Editing a minibinder against thioredoxin

The target is thioredoxin from Nautiliaceae, or possibly one domain of it.

Target sequence: MKYILTFILIIFIAGCSKNTKPAENHQNIETNQSQQKKPQKENDIIKITFDNFTLKFKENKLIYPKTKTVILFDNNSSYSKAQELVLKKLNVKYYKTDSAYLEKYFNIQYYPTIIVLDKNKTVKYENFTPYEILKAEGF

Starting binder: VDDLEEFAERVADAGPDPEAAFREFLALFRRALRRRKRPTRRTRRRLYRLFQRVLRRIRRRARR

Computed backbone of the complex, before any changes:
Amino acid sequence: MKYILTFILIIFIAGCSKNTKPAENHQNIETNQSQQKKPQKENDIIKITFDNFTLKFKENKLIYPKTKTVILFDNNSSYSKAQELVLKKLNVKYYKTDSAYLEKYFNIQYYPTIIVLDKNKTVKYENFTPYEILKAEGF
Amino acid sequence: VDDLEEFAERVADAGPDPEAAFREFLALFRRALRRRKRPTRRTRRRLYRLFQRVLRRIRRRARR
């Protein structure tokens, strides 16, 4: 009846999938030789690198990048290829990935899926999303 | 939106070629968006939900 309350949810579509699979493919490779003597949780940052971009997680929670970041989950299907062409036509910087860790964390169930990280919020566009919709969303 | 929805459902269920069904539906959807010079966010949201519903149906049928 009232769709307005879910209006922001369309932008945050992630919740509509209703999947809370814990996305922990623990790549417990700390970035680095910890010259820090603290062998504990506050230095337990997981880094996932893809397409020359790195996402960081602390205590299984995403540390949001400082700038708007667009991620394309791509399984090399014709729909994924079509989505990539749309992103290129939009002239949007995006980073492709098929990381199992990220797929679990973001609960990716459709290919392609676009994840937008901006201002501490995650927006998910599941399945192929047309140029006109993305353009209207500010891409 | 209601007329587009009825048509889209028929297109998604017709034809044996899911790629053709996808292209045809996408063309209809884009035409509907262009006819609406500046759709409200509510209208755009409804159109997006319709698009996704039909696309999922096309893709489900393709797996058979």
């Amino acid at each position: 009846m009232k769709y307005i309350l879910t209006f922001i949810l369309i932008i945050f579509i992630a919740g509509c999938s209703k999947n809370t699979k814990p996305a922990e493919n623990h790549q417990n490779i700390e970035t680095n030789q910890s010259q820090q003597k603290k062998p504990q949780k506050e230095n337990d940052i997981i880094k996932i690198t893809f397409d020359n971009f790195t996402l960081k997680f602390k205590e299984n929670k995403l540390i949001y990048p400082k700038t708007k970041t667009v991620i394309l989950f791509d399984n090399n299907s014709s729909y994924s290829k079509a989505q990539e062409l749309v992103l290129k036509k939009l002239n949007v910087k995006y980073y492709k990935t098929d990381s199992a860790y990220l797929e679990k964390y973001f609960n990716i169930q459709y290919y392609p899926t676009i994840i937008v990280l901006d201002k501490n919020k995650t927006v998910k566009y599941e399945n192929f999303t047309p140029y006109e919709i993305l353009k209207a969303e500010g891409f | 939106v209601d007329d587009l929805e009825e048509f889209a459902e028929r297109v998604a269920d017709a034809g044996p070629d899911p790629e053709a069904a996808f292209r045809e539906f996408l063309a209809l959807f884009r035409r509907a968006l262009r006819r609406r010079k500046r759709p409200t966010r509510r209208t755009r949201r409804r159109l997006y939900r319709l698009f996704q519903r039909v696309l999922r149906r096309i893709r489900r049928r393709a797996r058979r």

All structures and outcomes here are computed predictions, untested by experiment.

Step 1. Tighter or looser binding after Y48F? Prediction: much looser, so the start remains the working design. Tyr48, in binder helix 3, hydrogen-bonds to target Thr129 and rests against Thr129 and Ile133. Phenylalanine keeps the ring without its hydroxyl, and no reliable complex emerges. Making this spot wholly nonpolar may be the problem.

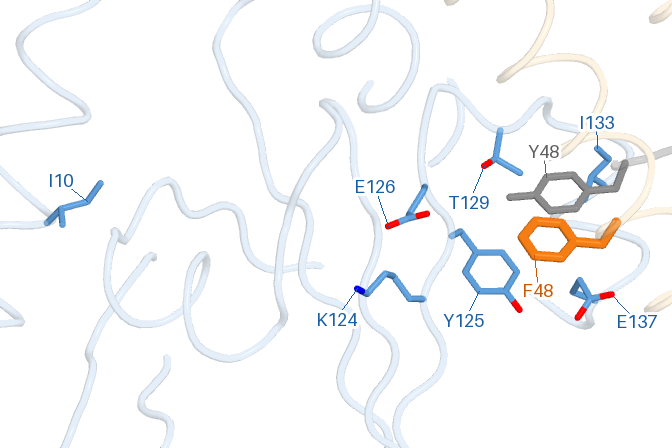
Y48F near target Thr129 and Ile133, with the old side chain gray, the new one orange and target residues blue. Each close-up shows one of several predicted models, with close polar atoms joined by dashes; the discussion ignores those that don't recur across predictions.

Step 2. Should we expect F22V to leave binding intact, or change it? Prediction: change it, greatly for the worse, and the edit is dropped. Phe22, in binder helix 2, lies against target Tyr79 and Phe128. Valine is probably too small to cover these two rings, and the binder's placement becomes uncertain.

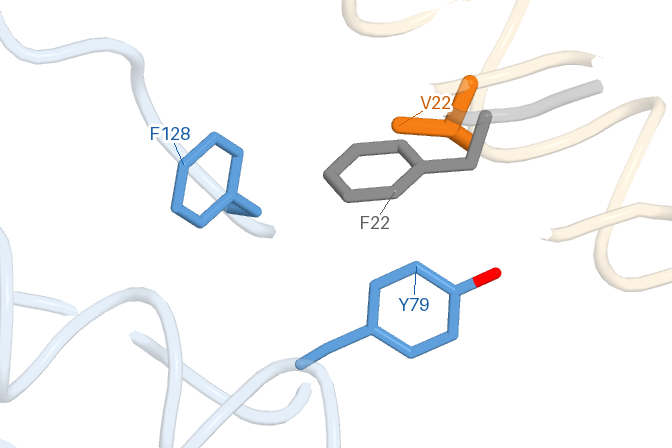
F22V, overlaid on the earlier pose, with target Tyr79 and Phe128.

Step 3. Does F51L help or harm binding? Prediction: it harms it badly and is discarded. Phe51, in binder helix 3, presses against target Phe128 and Pro130. Leucine is also hydrophobic, yet gives no dependable binding arrangement. A flat aromatic face likely suits these partners better.

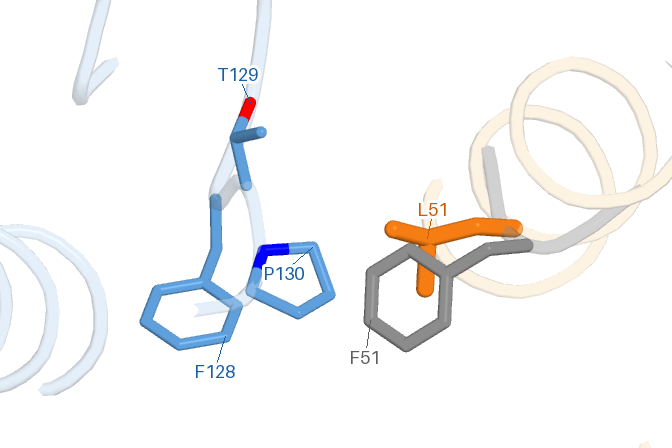
F51L, overlaid on the earlier pose, with target Phe128 and Pro130.

Step 4. Would the F22I variant bind more weakly than the working design, or more strongly? Prediction: far more weakly, so we leave it. Isoleucine is larger than valine, but again the binder finds no clear seat. Both branch close to the backbone and seem unable to replace the ring's reach toward target Tyr79 and Phe128.

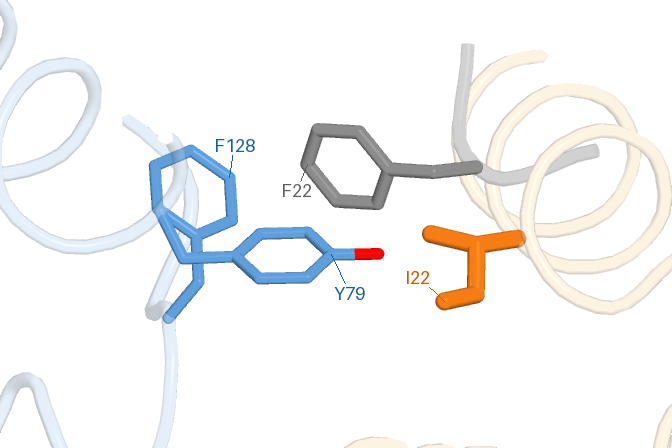
F22I beside target Tyr79 and Phe128.

Step 5. Tighter or looser after R42I? Prediction: much looser, and Arg42 stays. This residue in binder helix 3 has no lasting contact with the target, yet the isoleucine variant cannot be placed reliably. The contacts do not explain why.

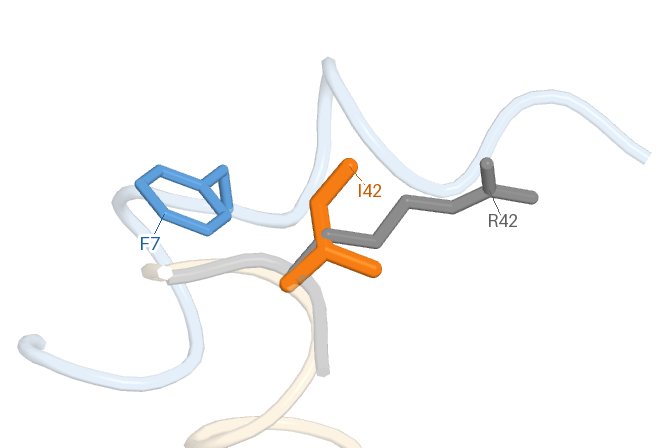
R42I, overlaid on the earlier pose, with target Phe7.

Step 6. Should L55I leave binding intact, or change it? Prediction: a large change for the worse, so it is rejected. Leu55, in binder helix 3, nestles against target Tyr79, Asn127 and Phe128. Its isomer leaves the complex ill defined, which suggests that the position of the branch matters here.

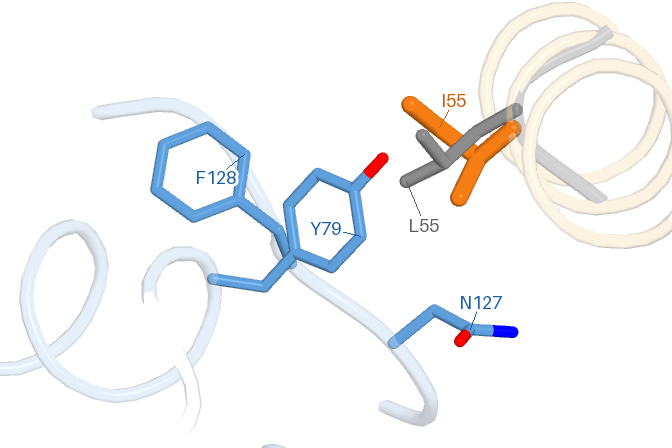
L55I among target Tyr79, Asn127 and Phe128.

Step 7. Does R59Q help or harm? Prediction: it helps, and joins the working design. Arg59, late in binder helix 3, touches target Tyr79 and hydrogen-bonds to Asn127 and the backbone of Tyr111. Glutamine keeps the first two contacts and gives up the third. A shorter, neutral amide may sit more comfortably here, despite the lost bond.

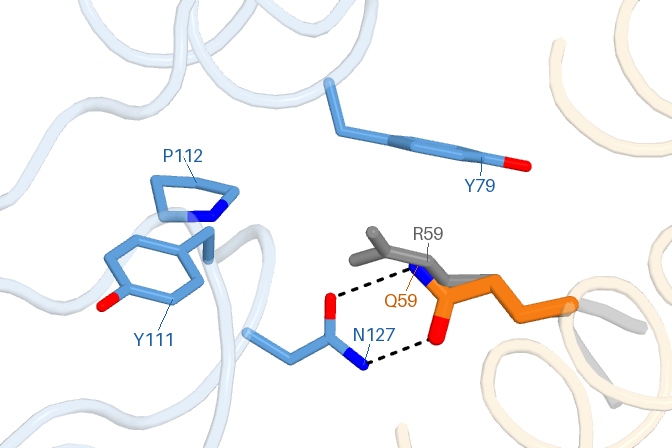
R59Q with target Tyr79, Tyr111 and Asn127.

Step 8. Would a variant with F29Y and R30K bind more weakly or more strongly? Prediction: far more weakly, and neither edit is kept. In binder helix 2, Phe29 covers target Pro130 and Ile133, while Arg30 forms a salt bridge with target Glu132, close to the like-charged Lys89. The variant has no trustworthy placement. Either a hydroxyl on a nonpolar patch or an altered salt bridge could be responsible.

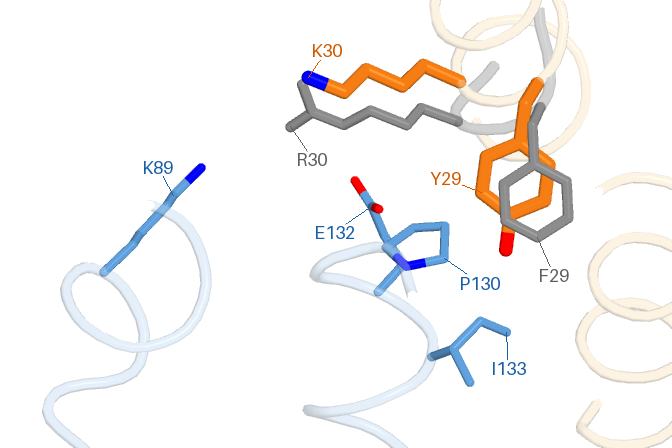
F29Y and R30K near target Lys89, Pro130, Glu132 and Ile133.

Step 9. Tighter or looser after A12E? Prediction: tighter, so the edit is carried forward. Position 12, in binder helix 1, makes no persistent target contact as either residue, so contacts cannot explain the gain. An added negative charge might steady this arginine-rich binder.

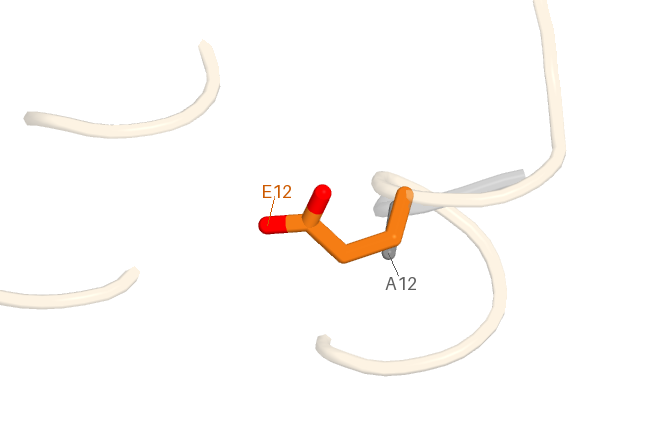
A12E, with the old binder overlaid on the new pose and no target residue close enough to draw.

Step 10. Should L33M with R45F leave binding intact, or change it? Prediction: leave it about intact, and the working design stands. Methionine at binder position 33, in helix 2, leans on target Glu132 as leucine does. In helix 3, Arg45 by now has no regular partner, and phenylalanine only grazes target Glu137. Binder Arg49 gains contact with target Leu5 while binder Arg44 loses Ile133, perhaps an even trade.

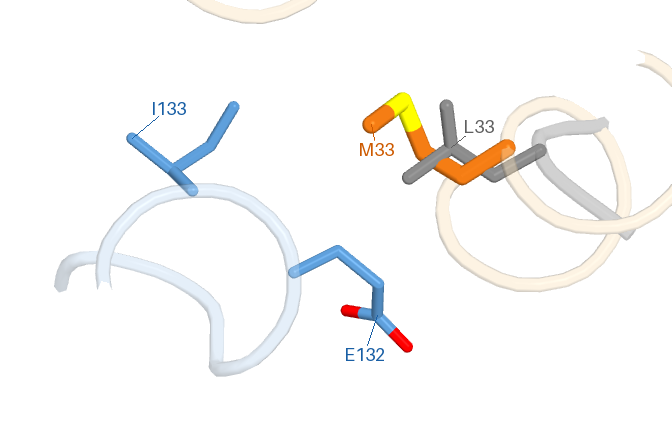
L33M beside target Glu132 and Ile133.

Step 11. Do R41W and I58M together help or harm? Prediction: they harm binding severely, and both are dropped. In binder helix 3, Arg41 makes no consistent target contact and Ile58 just brushes target Tyr79. The variant yields no credible complex. Such sparse contacts explain little, and neither edit can be singled out.

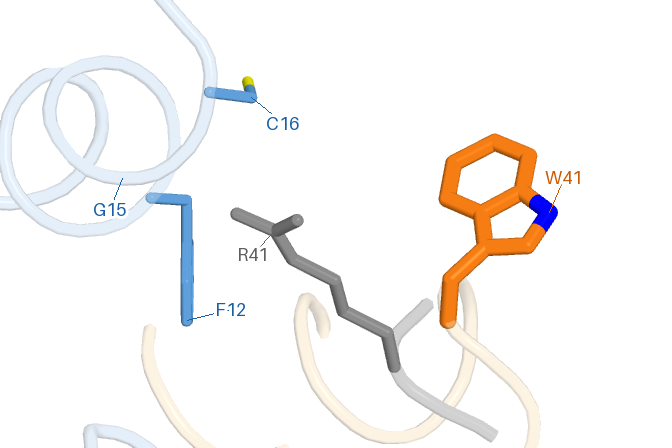
R41W, overlaid on the earlier pose, with target Phe12, Gly15 and Cys16.

Step 12. Would the Q59R variant bind more weakly or more strongly? Prediction: more weakly, so Gln59 stays. Arginine keeps the contacts with target Tyr79 and Asn127 and regains its bond to the Tyr111 backbone. The binder shifts, and its Gln52 gains a hydrogen bond to target Asn127. As in step 7, extra hydrogen bonds need not mean a better fit.

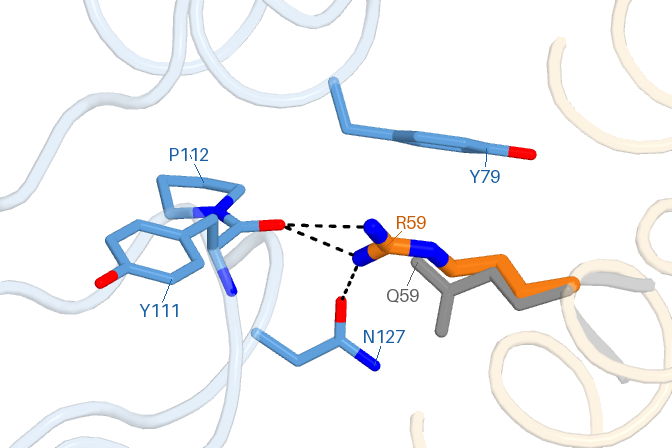
Q59R with target Tyr79, Tyr111 and Asn127.

Step 13. Tighter or looser after R45I with Q59H? Prediction: much looser, and the pair is set aside. In binder helix 3, Arg45 has no stable target partner, while Gln59 touches target Tyr79 and bonds to Asn127. The variant's placement is unresolved. A rigid histidine ring may not mimic the flexible amide, but the isoleucine could also be at fault.

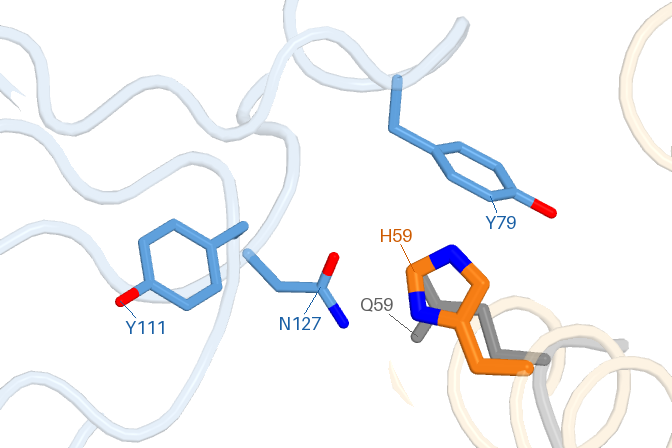
Q59H, overlaid on the earlier pose, with target Tyr79, Tyr111 and Asn127.

Step 14. Should R56W leave binding intact, or change it? Prediction: change it, much for the worse, so Arg56 remains. This residue in binder helix 3 lies against target Tyr110, which tryptophan only skims. Binder Gln52 also loses its hydrogen bond to the backbone of target Phe128. The bulky ring may disturb how the helix sits.

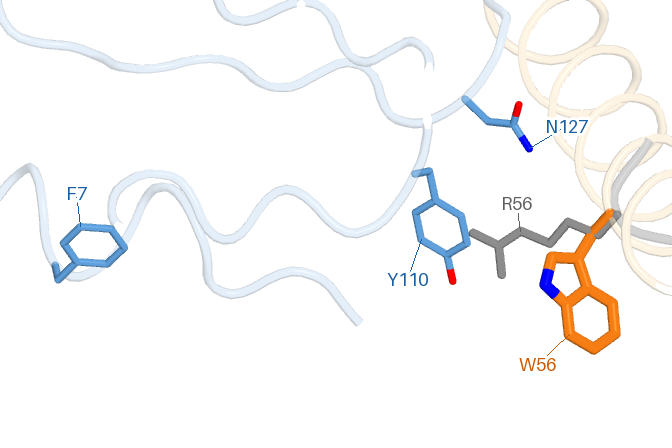
R56W near target Tyr110 and Asn127.

Step 15. Do R44M and I58R together help or harm? Prediction: they do great harm and are not adopted. In binder helix 3, Arg44 rests on target Ile133 and Ala136, and Ile58 lightly touches Tyr79. No convincing complex forms. Altered packing at 44 or a new charge at 58 might be the cause.

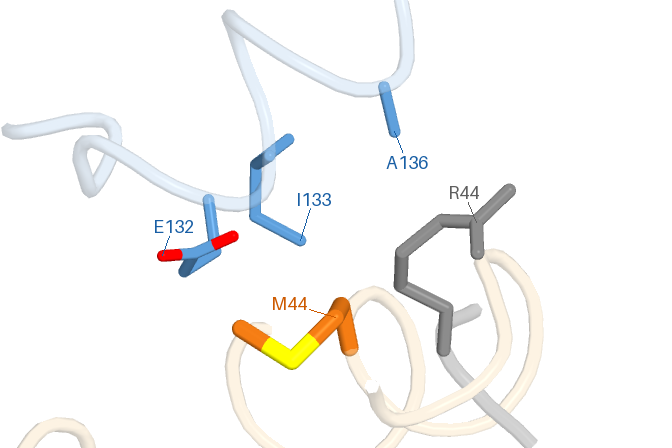
R44M near target Glu132, Ile133 and Ala136.

Step 16. Would a variant with A8G and Y48H bind more weakly or more strongly? Prediction: more strongly, and both edits enter the working design. Position 8, in binder helix 1, has no sustained target contact before or after. Binder Tyr48 bonds to target Thr129 and touches Thr129, Pro130 and Ile133, whereas histidine keeps only Ile133. The Thr129 bond is therefore dispensable here. Recalling step 1, a ring with some polarity may be what suits this spot, though the gain cannot be assigned to either edit.

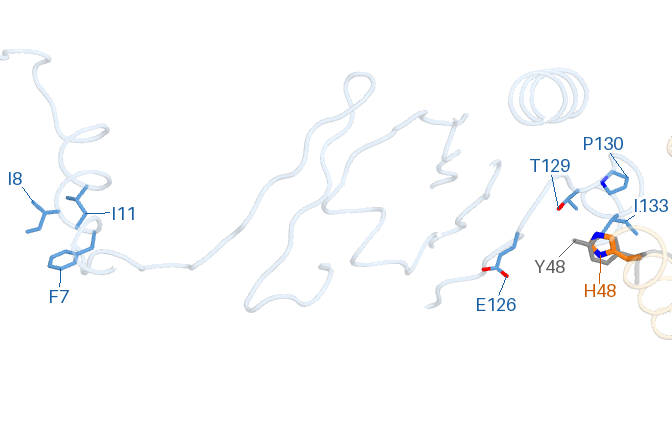
Y48H near target Thr129, Pro130 and Ile133.

Step 17. Tighter or looser after R35A? Prediction: neither, really, and the edit is not taken up. Position 35, in binder helix 2, engages the target in no lasting way as arginine or alanine, which fits the unchanged result.

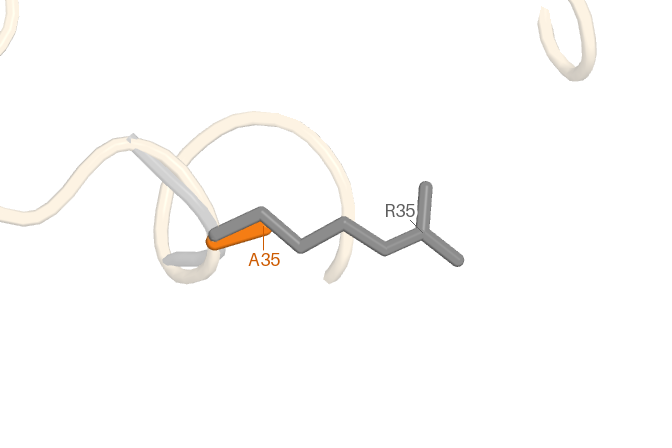
R35A, with no target residue close enough to draw.

Step 18. Should R56K leave binding intact, or change it? Prediction: leave it roughly intact, so the working design is unchanged. Binder Arg56 now only grazes target Asn127, and lysine settles against Tyr110. Set beside step 14, this suggests the position accepts a flexible, positive side chain more readily than a large ring.

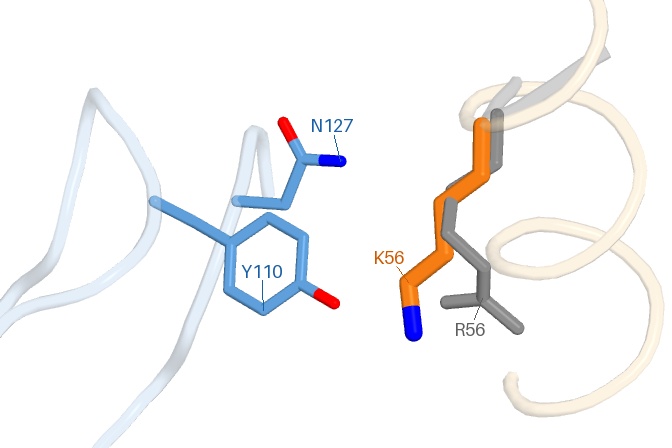
R56K with target Tyr110 and Asn127.

Step 19. Does F22I help or harm the current working design? Prediction: it harms it greatly and is rejected again. Binder Phe22 now touches target Ala82 as well as Tyr79 and Phe128, and isoleucine once more leaves no well-defined complex. The edits adopted since step 4 do not appear to make this ring replaceable.

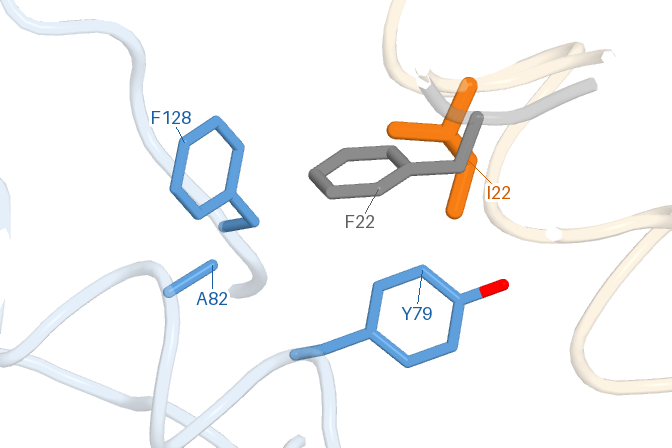
F22I, overlaid on the earlier pose, with target Tyr79, Ala82 and Phe128.

The best design overall comes from step 16 and carries A8G, A12E, Y48H and R59Q. It is predicted to bind far better than the start, with a confidently modelled interface.

Final binder: VDDLEEFGERVEDAGPDPEAAFREFLALFRRALRRRKRPTRRTRRRLHRLFQRVLRRIQRRARR

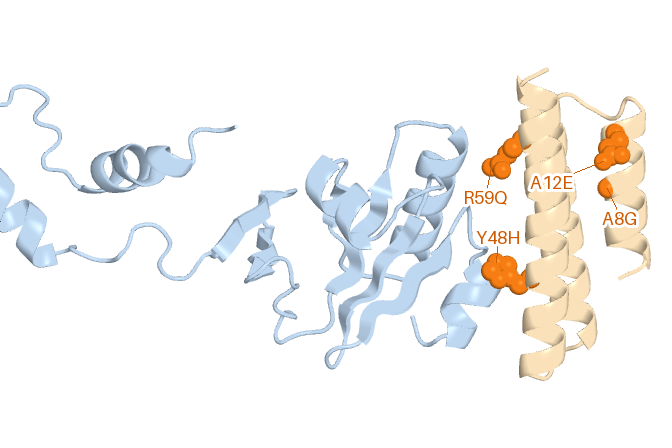
The final complex, with the target pale blue, the binder pale orange and side chains that differ from the start as orange spheres.

What does this target want from a binder? The predictions favor hydrophobic cover for its Tyr79, Phe128, Pro130 and Ile133, supplied by binder helices 2 and 3. They favor aromatic rings at binder positions 22 and 51 and leucine at 55, alongside Leu26 and Phe29, which are never edited alone.

Around that core, the favored binder pairs Arg30 with target Glu132, also touched by binder Leu33, and lays Arg44 across target Ile133 and Ala136. Binder Gln52 bonds to the target's Phe128 backbone, and Gln59 to its Asn127. At binder position 48 the predictions favor histidine, tested only with Gly8, and at 56 arginine or lysine. Away from the interface, they favor glutamate at 12.

They argue against aliphatic substitutes for the binder's rings at 22 and 51, isoleucine at 42 or 55, phenylalanine at 48, tryptophan at 56 and arginine at 59.